The target is the flagellar motor switch protein FliN-like C-terminal domain-containing protein from Poribacteria bacterium.

Target sequence: MEENVVNEDIADDGAAAAEQANMDILLDVPLVVHVQVGQTRMPLREVLKLGPGSILRLNKNEGDGVELYINGRLIANGQIIQTPEGNIGVEVTSIVTRAERLRSVT

Starting minibinder: PSEEGRREAELRRLQALAVILVLAVLTTKFMNSPAAARRVFREEVADFSPADQRLGRLVLEESIRDWRRERRRRGGPPEEADD

Structure prediction before any mutation:
């Protein structure tokens, strides 16, 4: 790695500056955080039957947690809460592990 | 390729890297153990490129250092030794 002190020093300085610039850009990258209460799968014929007053049955109960997706990837579990201002928020409660993710794939 | 196509591809690549950073930081905070954080993180990023995995490990180790500093400032208990 240190074959040429002058070139290595210049390359290290240039590489360090490039890494800092990339990190600054990366930290400002916009990410979408989606909170998913639940989902269900249904055939088209059932979707076409939906109308005002229809109830979609989810595989979750009231009070069950929600799932947080960041940029389309399931990242964490959360719980719907009321903020001090009275708005709806989500408290992040745990991360999703590979073992937990594998159980939910089927 | 068009300039717009290149910008979109670069954004997607940066967003993938951003997800790795999120995984590193959140795993550190939620596992409450450096050994557990390293194990879980390695499994979670296995589907990324080797280069991205290497960057993620660097970020993970910095996140663990930050977690240790924050814990010491708060007067928290010693690190948990289990994996």
């Amino acid at each position: 790695m240190e074959e040429n002190v002058v070139n290595e020093d210049i390359a290290d300085d240039g590489a360090a500056a490039a890494e800092q610039a990339n990190m600054d850009i990366l930290l400002d990258v916009p990410l979408v955080v989606h909170v998913q209460v639940g989902q269900t799968r249904m055939p088209l014929r059932e979707v076409l039957k939906l109308g005002p007053g229809s109830i979609l049955r989810l595989n979750k109960n009231e009070g069950d947690g929600v799932e947080l997706y960041i940029n389309g990837r399931l990242i964490a579990n959360g719980q719907i809460i009321q903020t001090p201002e009275g708005n709806i928020g989500v408290e992040v409660t745990s991360i999703v592990t590979r073992a937990e993710r594998l159980r939910s794939v089927t | 390729p068009s300039e717009e196509g290149r910008r979109e591809a670069e954004l997607r690549r940066l967003q993938a890297l951003a997800v790795i950073l999120v995984l590193a930081v959140l795993t550190t905070k939620f596992m409450n153990s450096p050994a557990a954080a390293r194990r879980v993180f390695r499994e979670e990023v296995a589907d990324f490129s080797p280069a991205d995995q290497r960057l993620g490990r660097l970020v993970l180790e910095e996140s663990i250092r930050d977690w240790r500093r924050e814990r010491r400032r708060r007067g928290g208990p010693p690190e948990e030794a289990d994996d």

All structures and binding changes described here were predicted by computation, and none was observed in an experiment.

## Mutant 1: L11A, Q15E, F30Q

Together, L11A, Q15E and F30Q were predicted to destabilize the complex, so the starting design remained the current lead. In its first helix, Leu11 grazed target Val29, Gln15 hydrogen-bonded to the backbone of target Pro30, and Phe30 lay against the target strand from Val92 to Ile95. The mutant could not be placed reliably, but losing an aromatic ring from that strand was a plausible cost.

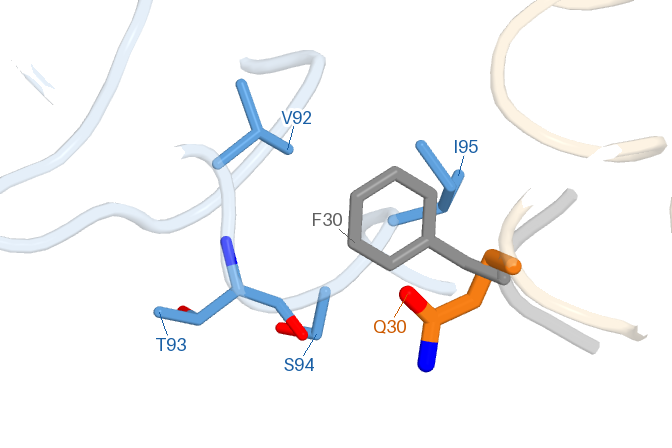
F30Q beside target Val92 to Ile95, with the old side chain in gray, the new one in orange and target residues in blue. Throughout, dashed lines are the polar contacts of just the one model drawn; the text goes by what most predictions agree on, which may be fewer bonds.

## Mutant 2: A18Y, E44D

The pairing of A18Y and E44D came out behind in the prediction. Binder Ala18 had rested on target Leu31, while Glu44, in the second helix, formed salt bridges with target Arg73 and Arg101. No dependable pose emerged. Tyrosine may have been too bulky, or the shorter aspartate may have struggled to reach the arginines.

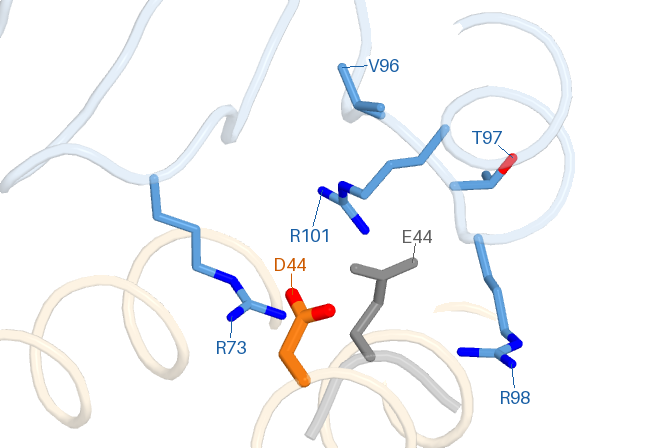
E44D laid onto the earlier design's pose, with target Arg73, Arg98 and Arg101.

## Mutant 3: M31F, E43Y

With M31F and E43Y, the modelled interface deteriorated. The binder's Met31 had touched target Ile95, and its Glu43 lay against target Arg98. Both substitutions replaced flexible side chains with rigid rings, and one removed a negative charge beside an arginine, though the mutant's placement was too uncertain to confirm either problem.

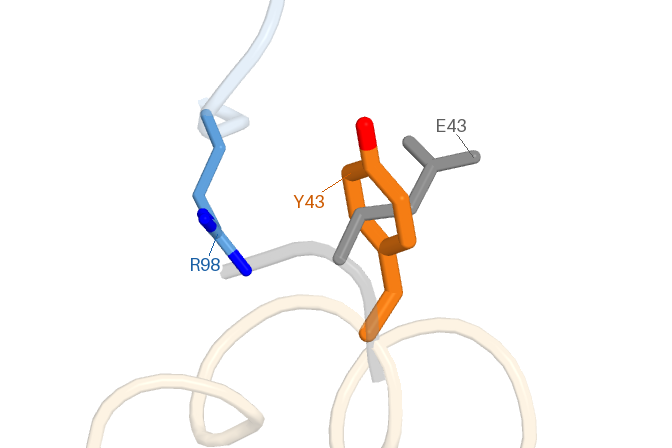
E43Y next to target Arg98.

## Mutant 4: A18G, E44L, R54H

A18G, E44L and R54H were predicted to stabilize the complex, and this mutant became the current lead. Binder Gly18 only brushed target Leu26 and Leu31. Leu44 gave up the salt bridges but kept a backbone hydrogen bond to target Arg73 and settled against target Ile95 and Thr97. Position 54, in the third helix, made no lasting contact before or after.

Binder Gln15 also gained a hydrogen bond to target Asn71. This bond and the new nonpolar packing may have offset the lost charge pairing, but no substitution could be credited alone.

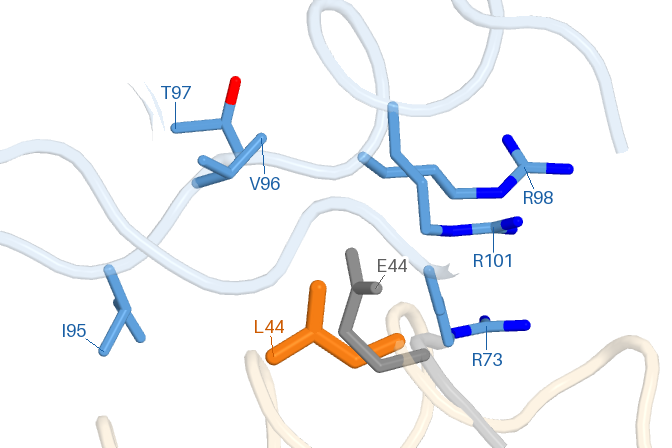
E44L among target Arg73, Ile95, Thr97, Arg98 and Arg101.

## Mutant 5: L26Q, F48Y

The predicted effect of L26Q with F48Y was strongly negative. Binder Leu26 had sat at the edge of target Ile75 and Ile95, and Phe48, in a loop, leaned on target Arg73. The model found no trustworthy arrangement for the mutant. Both substitutions added polarity, and glutamine seemed a poor partner for isoleucines.

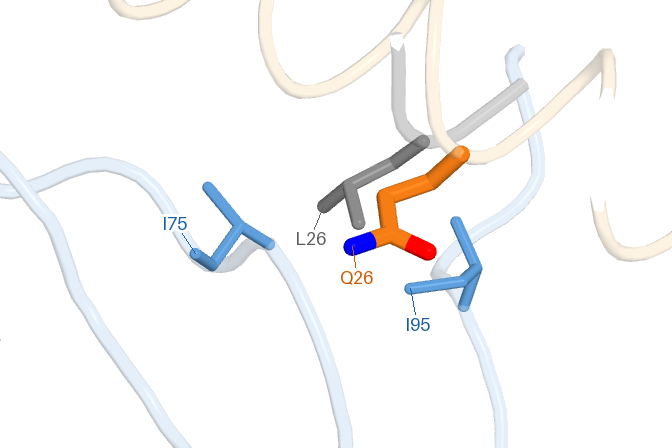
L26Q near target Ile75 and Ile95.

## Mutant 6: Q15E, L17E

Introducing Q15E and L17E put the design far behind in the prediction. Binder Gln15 had hydrogen-bonded to target Asn71 and the Pro30 backbone, while Leu17 covered target Leu26. Although the new pose was unresolved, the chemistry suggested a mismatch: glutamate lacks glutamine's side-chain hydrogen-bond donor, and charge is costly to bury against leucine.

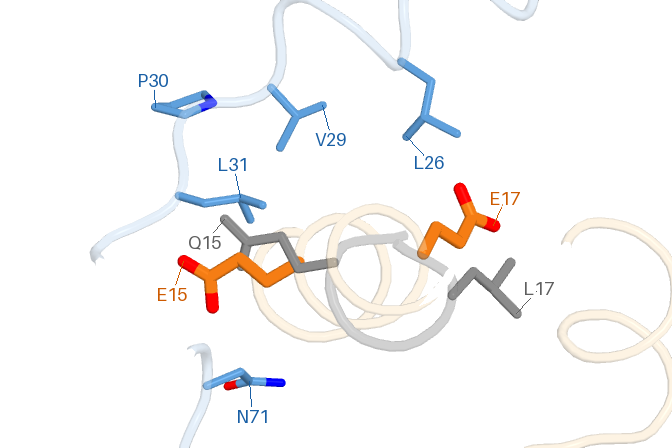
Q15E and L17E with target Leu26, Val29, Pro30, Leu31 and Asn71.

## Mutant 7: L14E, L17F

L14E plus L17F was predicted to destabilize the complex. The binder's Leu14 and Leu17 had met target Val29 and Leu26, respectively. A charge at position 14 probably suited this greasy surface poorly, but with no reliable pose, the part played by phenylalanine stayed unclear.

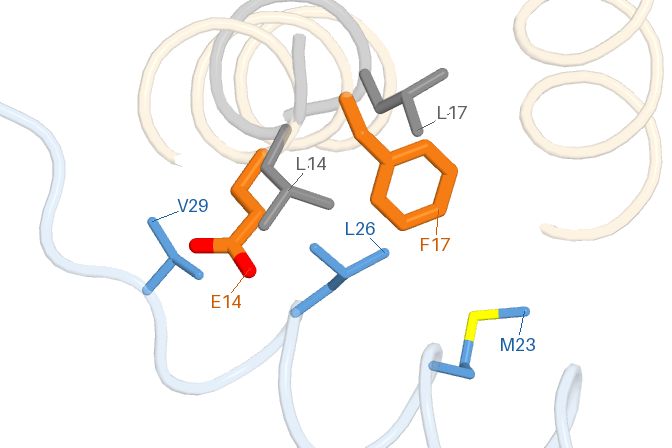
L14E and L17F facing target Met23, Leu26 and Val29.

## Mutant 8: L11A, L26V

The modelled interface deteriorated sharply under L11A and L26V, and the binder's position became uncertain. Binder Leu11 had only skimmed target Val29, as binder Leu26 had target Ile75 and Ile95. Such light contacts did not explain so large a drop. Valine's weaker preference for helices might have contributed.

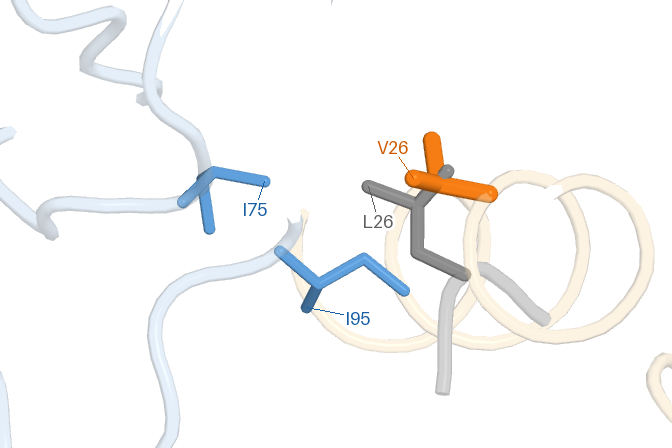
L26V beside target Ile75 and Ile95.

## Mutant 9: L17I, L44W

For L17I with L44W, the predicted effect was negative. Binder Ile17 kept the contact with target Leu26. Trp44 spread across target Ile75, Ile95, Val96 and Arg101, but the backbone hydrogen bond to target Arg73 disappeared. The broader packing apparently did not make up for that loss or for any cost of the isoleucine.

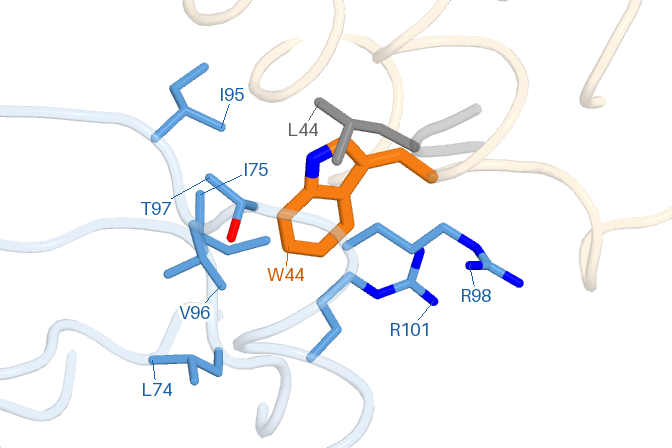
L44W amid target Ile75, Ile95, Val96 and Arg101.

## Mutant 10: E10R, L44E

E10R and L44E came out far ahead in the prediction, making this mutant the current lead, with Gly18 and His54 carried along. The restored Glu44 again formed salt bridges with target Arg73 and Arg101. Binder Arg10 lightly touched target Ile25, where glutamate had made no stable contact.

Elsewhere, binder Val19 gained packing against target Ile70, Arg73 and Ile75, while Gln15 lost its packing on target Asn71, Glu43 its packing on target Arg98, and Asp47 its salt bridge to target Arg73. Charge pairing and a better-seated Val19 offered a likely explanation, though the substitutions were not tested separately.

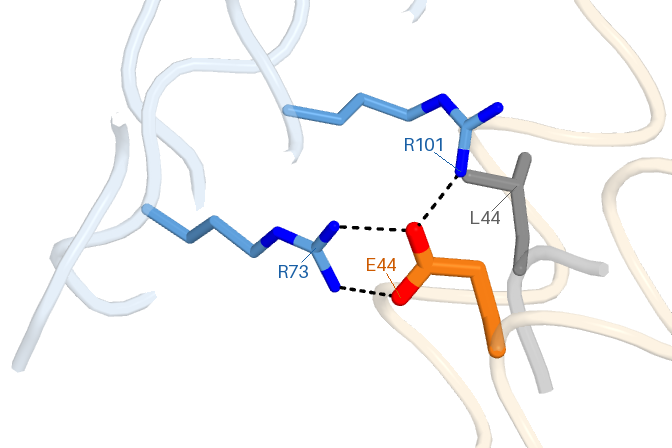
L44E with target Arg73 and Arg101, the old binder laid onto the new pose.

## Mutant 11: V19I, F30H

V19I combined with F30H was predicted to destabilize the complex severely, and no credible pose was found. Binder Val19 had nestled against target Ile70, Arg73 and Ile75, where isoleucine may have been too large. Histidine, smaller and more polar than Phe30, may have covered target Val92 to Ile95 less well.

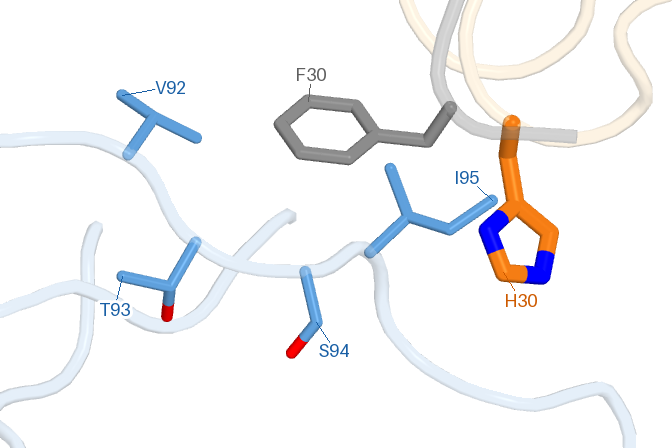
F30H laid onto the earlier design's pose, with target Val92 to Ile95.

## Mutant 12: F30H, V40W

Paired with V40W, F30H again fell far behind in the prediction. Binder His30 reached only target Ile95, leaving Val92, Thr93 and Ser94. Trp40 grazed target Arg98, whereas valine had grazed Arg101. Binder Thr27 and Met31 also lost target Ile95, and Val19 lost target Ile75. This suggested that Phe30 helped seat the first helix, although the tryptophan could have shared the blame.

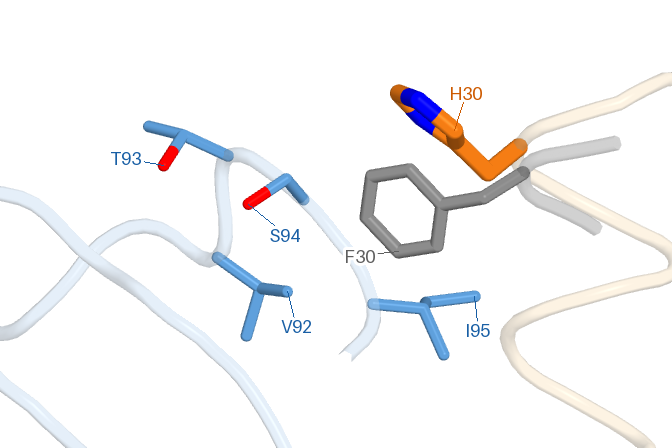
F30H against target Val92 to Ile95.

## Mutant 13: L14F, E44R

L14F and E44R had a large negative predicted effect. Binder Phe14 added target Ile25 to the existing contacts with Leu26 and Val29. Arg44 hydrogen-bonded to the backbone of target Leu74 and Val96, but lost the salt bridges and brought positive charge close to target Arg73.

The binder shifted, and its Asp47 and Phe48 engaged that arginine while Val19 lost its packing. Charge repulsion was a plausible cause.

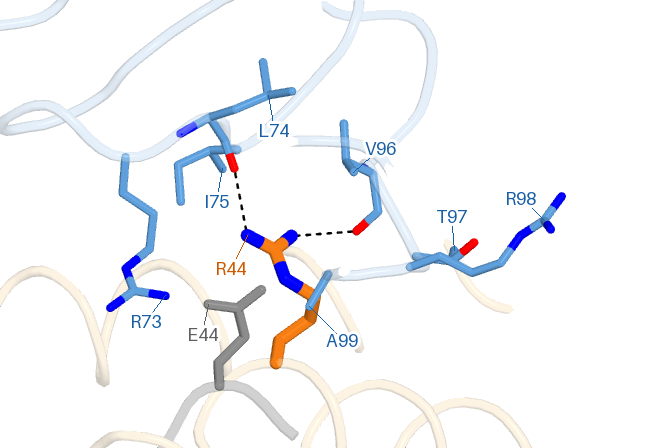
E44R near target Arg73, Leu74, Val96 and Arg98, the old binder laid onto the new pose.

## Mutant 14: L26F, V59W, E62D

After L26F, V59W and E62D, the modelled interface deteriorated greatly. Binder Phe26 extended from target Ile95 to Ile75 and Ala76. In the third helix, however, Trp59 kept target Leu27 but lost Met23, and the shorter Asp62 now scarcely reached that methionine. A looser hold on target Met23 may have outweighed the added packing.

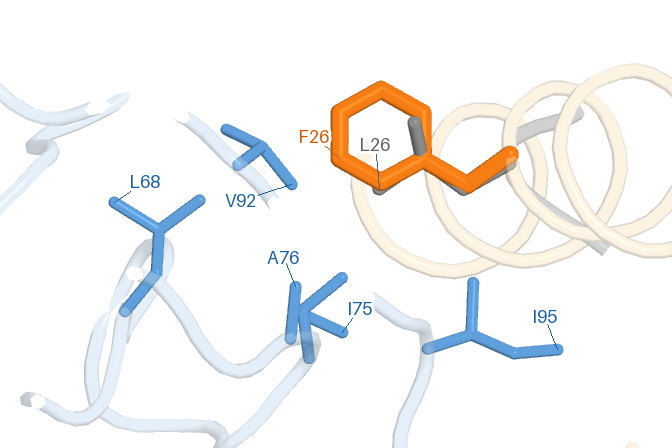
L26F with target Ile75, Ala76 and Ile95.

## Mutant 15: G18E, F30T, L55I

The prediction placed G18E, F30T and L55I far behind the current lead, without a settled pose. Each threatened a different patch. The binder's Glu18 introduced charge where glycine had bordered target Leu26 and Leu31, Thr30 removed the ring from target Val92 to Ile95, and Ile55 reshaped a side chain that had fitted target Asn22, Met23 and Leu26.

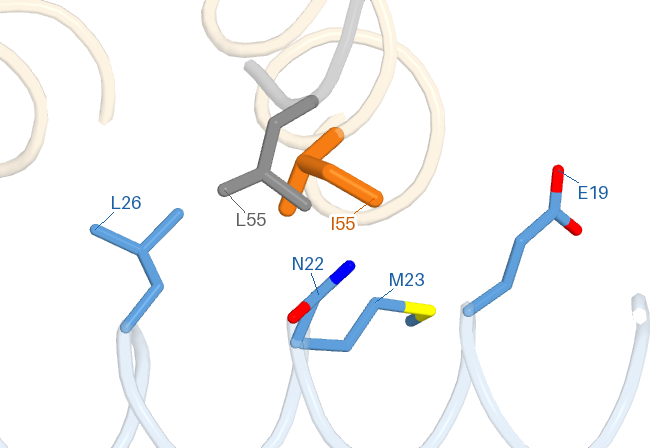
L55I beside target Glu19, Asn22, Met23 and Leu26.

## Mutant 16: R10E, E80P

R10E with E80P was predicted to destabilize the complex substantially. Binder position 10 lost its faint touch on target Ile25, and position 80, in the tail, had no persistent contact either way. Binder Glu44 gained backbone hydrogen bonds with target Arg73 and Arg98, but Val19 left target Ile70, Arg73 and Ile75. Arg10 may therefore have supported the fit indirectly, although an effect of the proline could not be excluded.

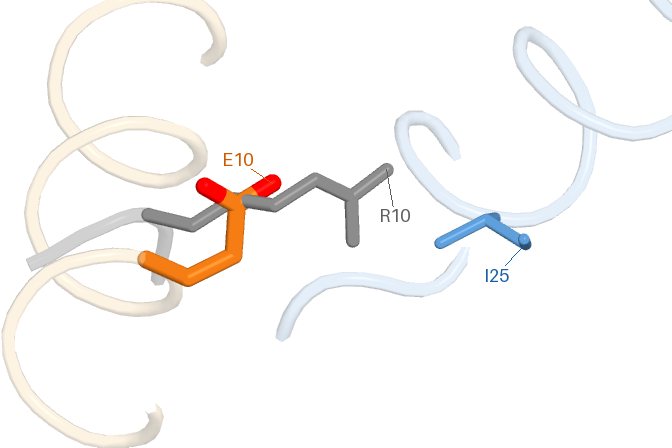
R10E near target Ile25.

## The resulting design

Mutant 10 was the best overall, far ahead of the start in the prediction and with a confidently modelled interface. It carried E10R, A18G and R54H, with position 44 back at glutamate.

Final sequence: PSEEGRREARLRRLQALGVILVLAVLTTKFMNSPAAARRVFREEVADFSPADQHLGRLVLEESIRDWRRERRRRGGPPEEADD

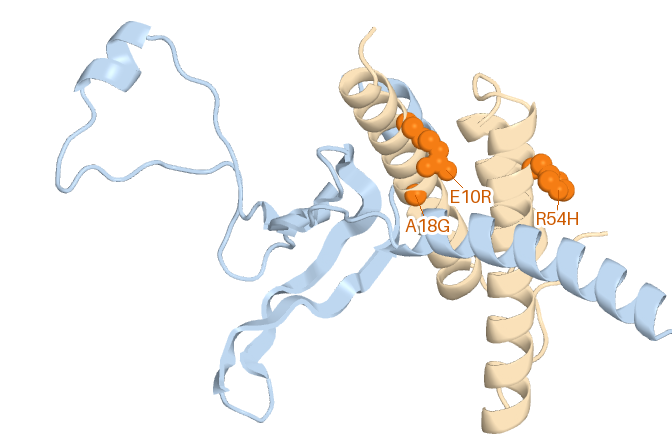
The final complex, with the target in pale blue, the binder in pale orange and side chains that differ from the start as orange spheres.

## What this target wants

The predictions favored a largely nonpolar face on the binder's first helix. Leu14, Leu17 and Leu21 covered the target's Leu26 and Val29 patch, compact Val19 and Val22 met target Ile70, and Phe30 spanned target Val92 to Ile95, with binder Leu26, Thr27 and Met31 gathered around Ile95. Neutral Gln15 supplied a hydrogen bond to the target's Pro30 backbone.

On the second helix, the best model used Glu43 and Glu44 to pair with target Arg73, Arg98 and Arg101. On the third, Leu55, Leu58, Val59 and Glu62 surrounded target Met23. Keeping Arg10 and a very small residue at binder position 18 was also favored, though neither was tested alone.

Since substitutions always came in groups, the cautions are inferences. The predictions argued against charge at binder positions 14, 15, 17 and 18, polar replacements for Phe30, changes to the binder's Leu26, and positive charge at position 44. Larger aromatic side chains sometimes reached more of the target, but no mutant that introduced tyrosine, tryptophan or phenylalanine was predicted to bind better.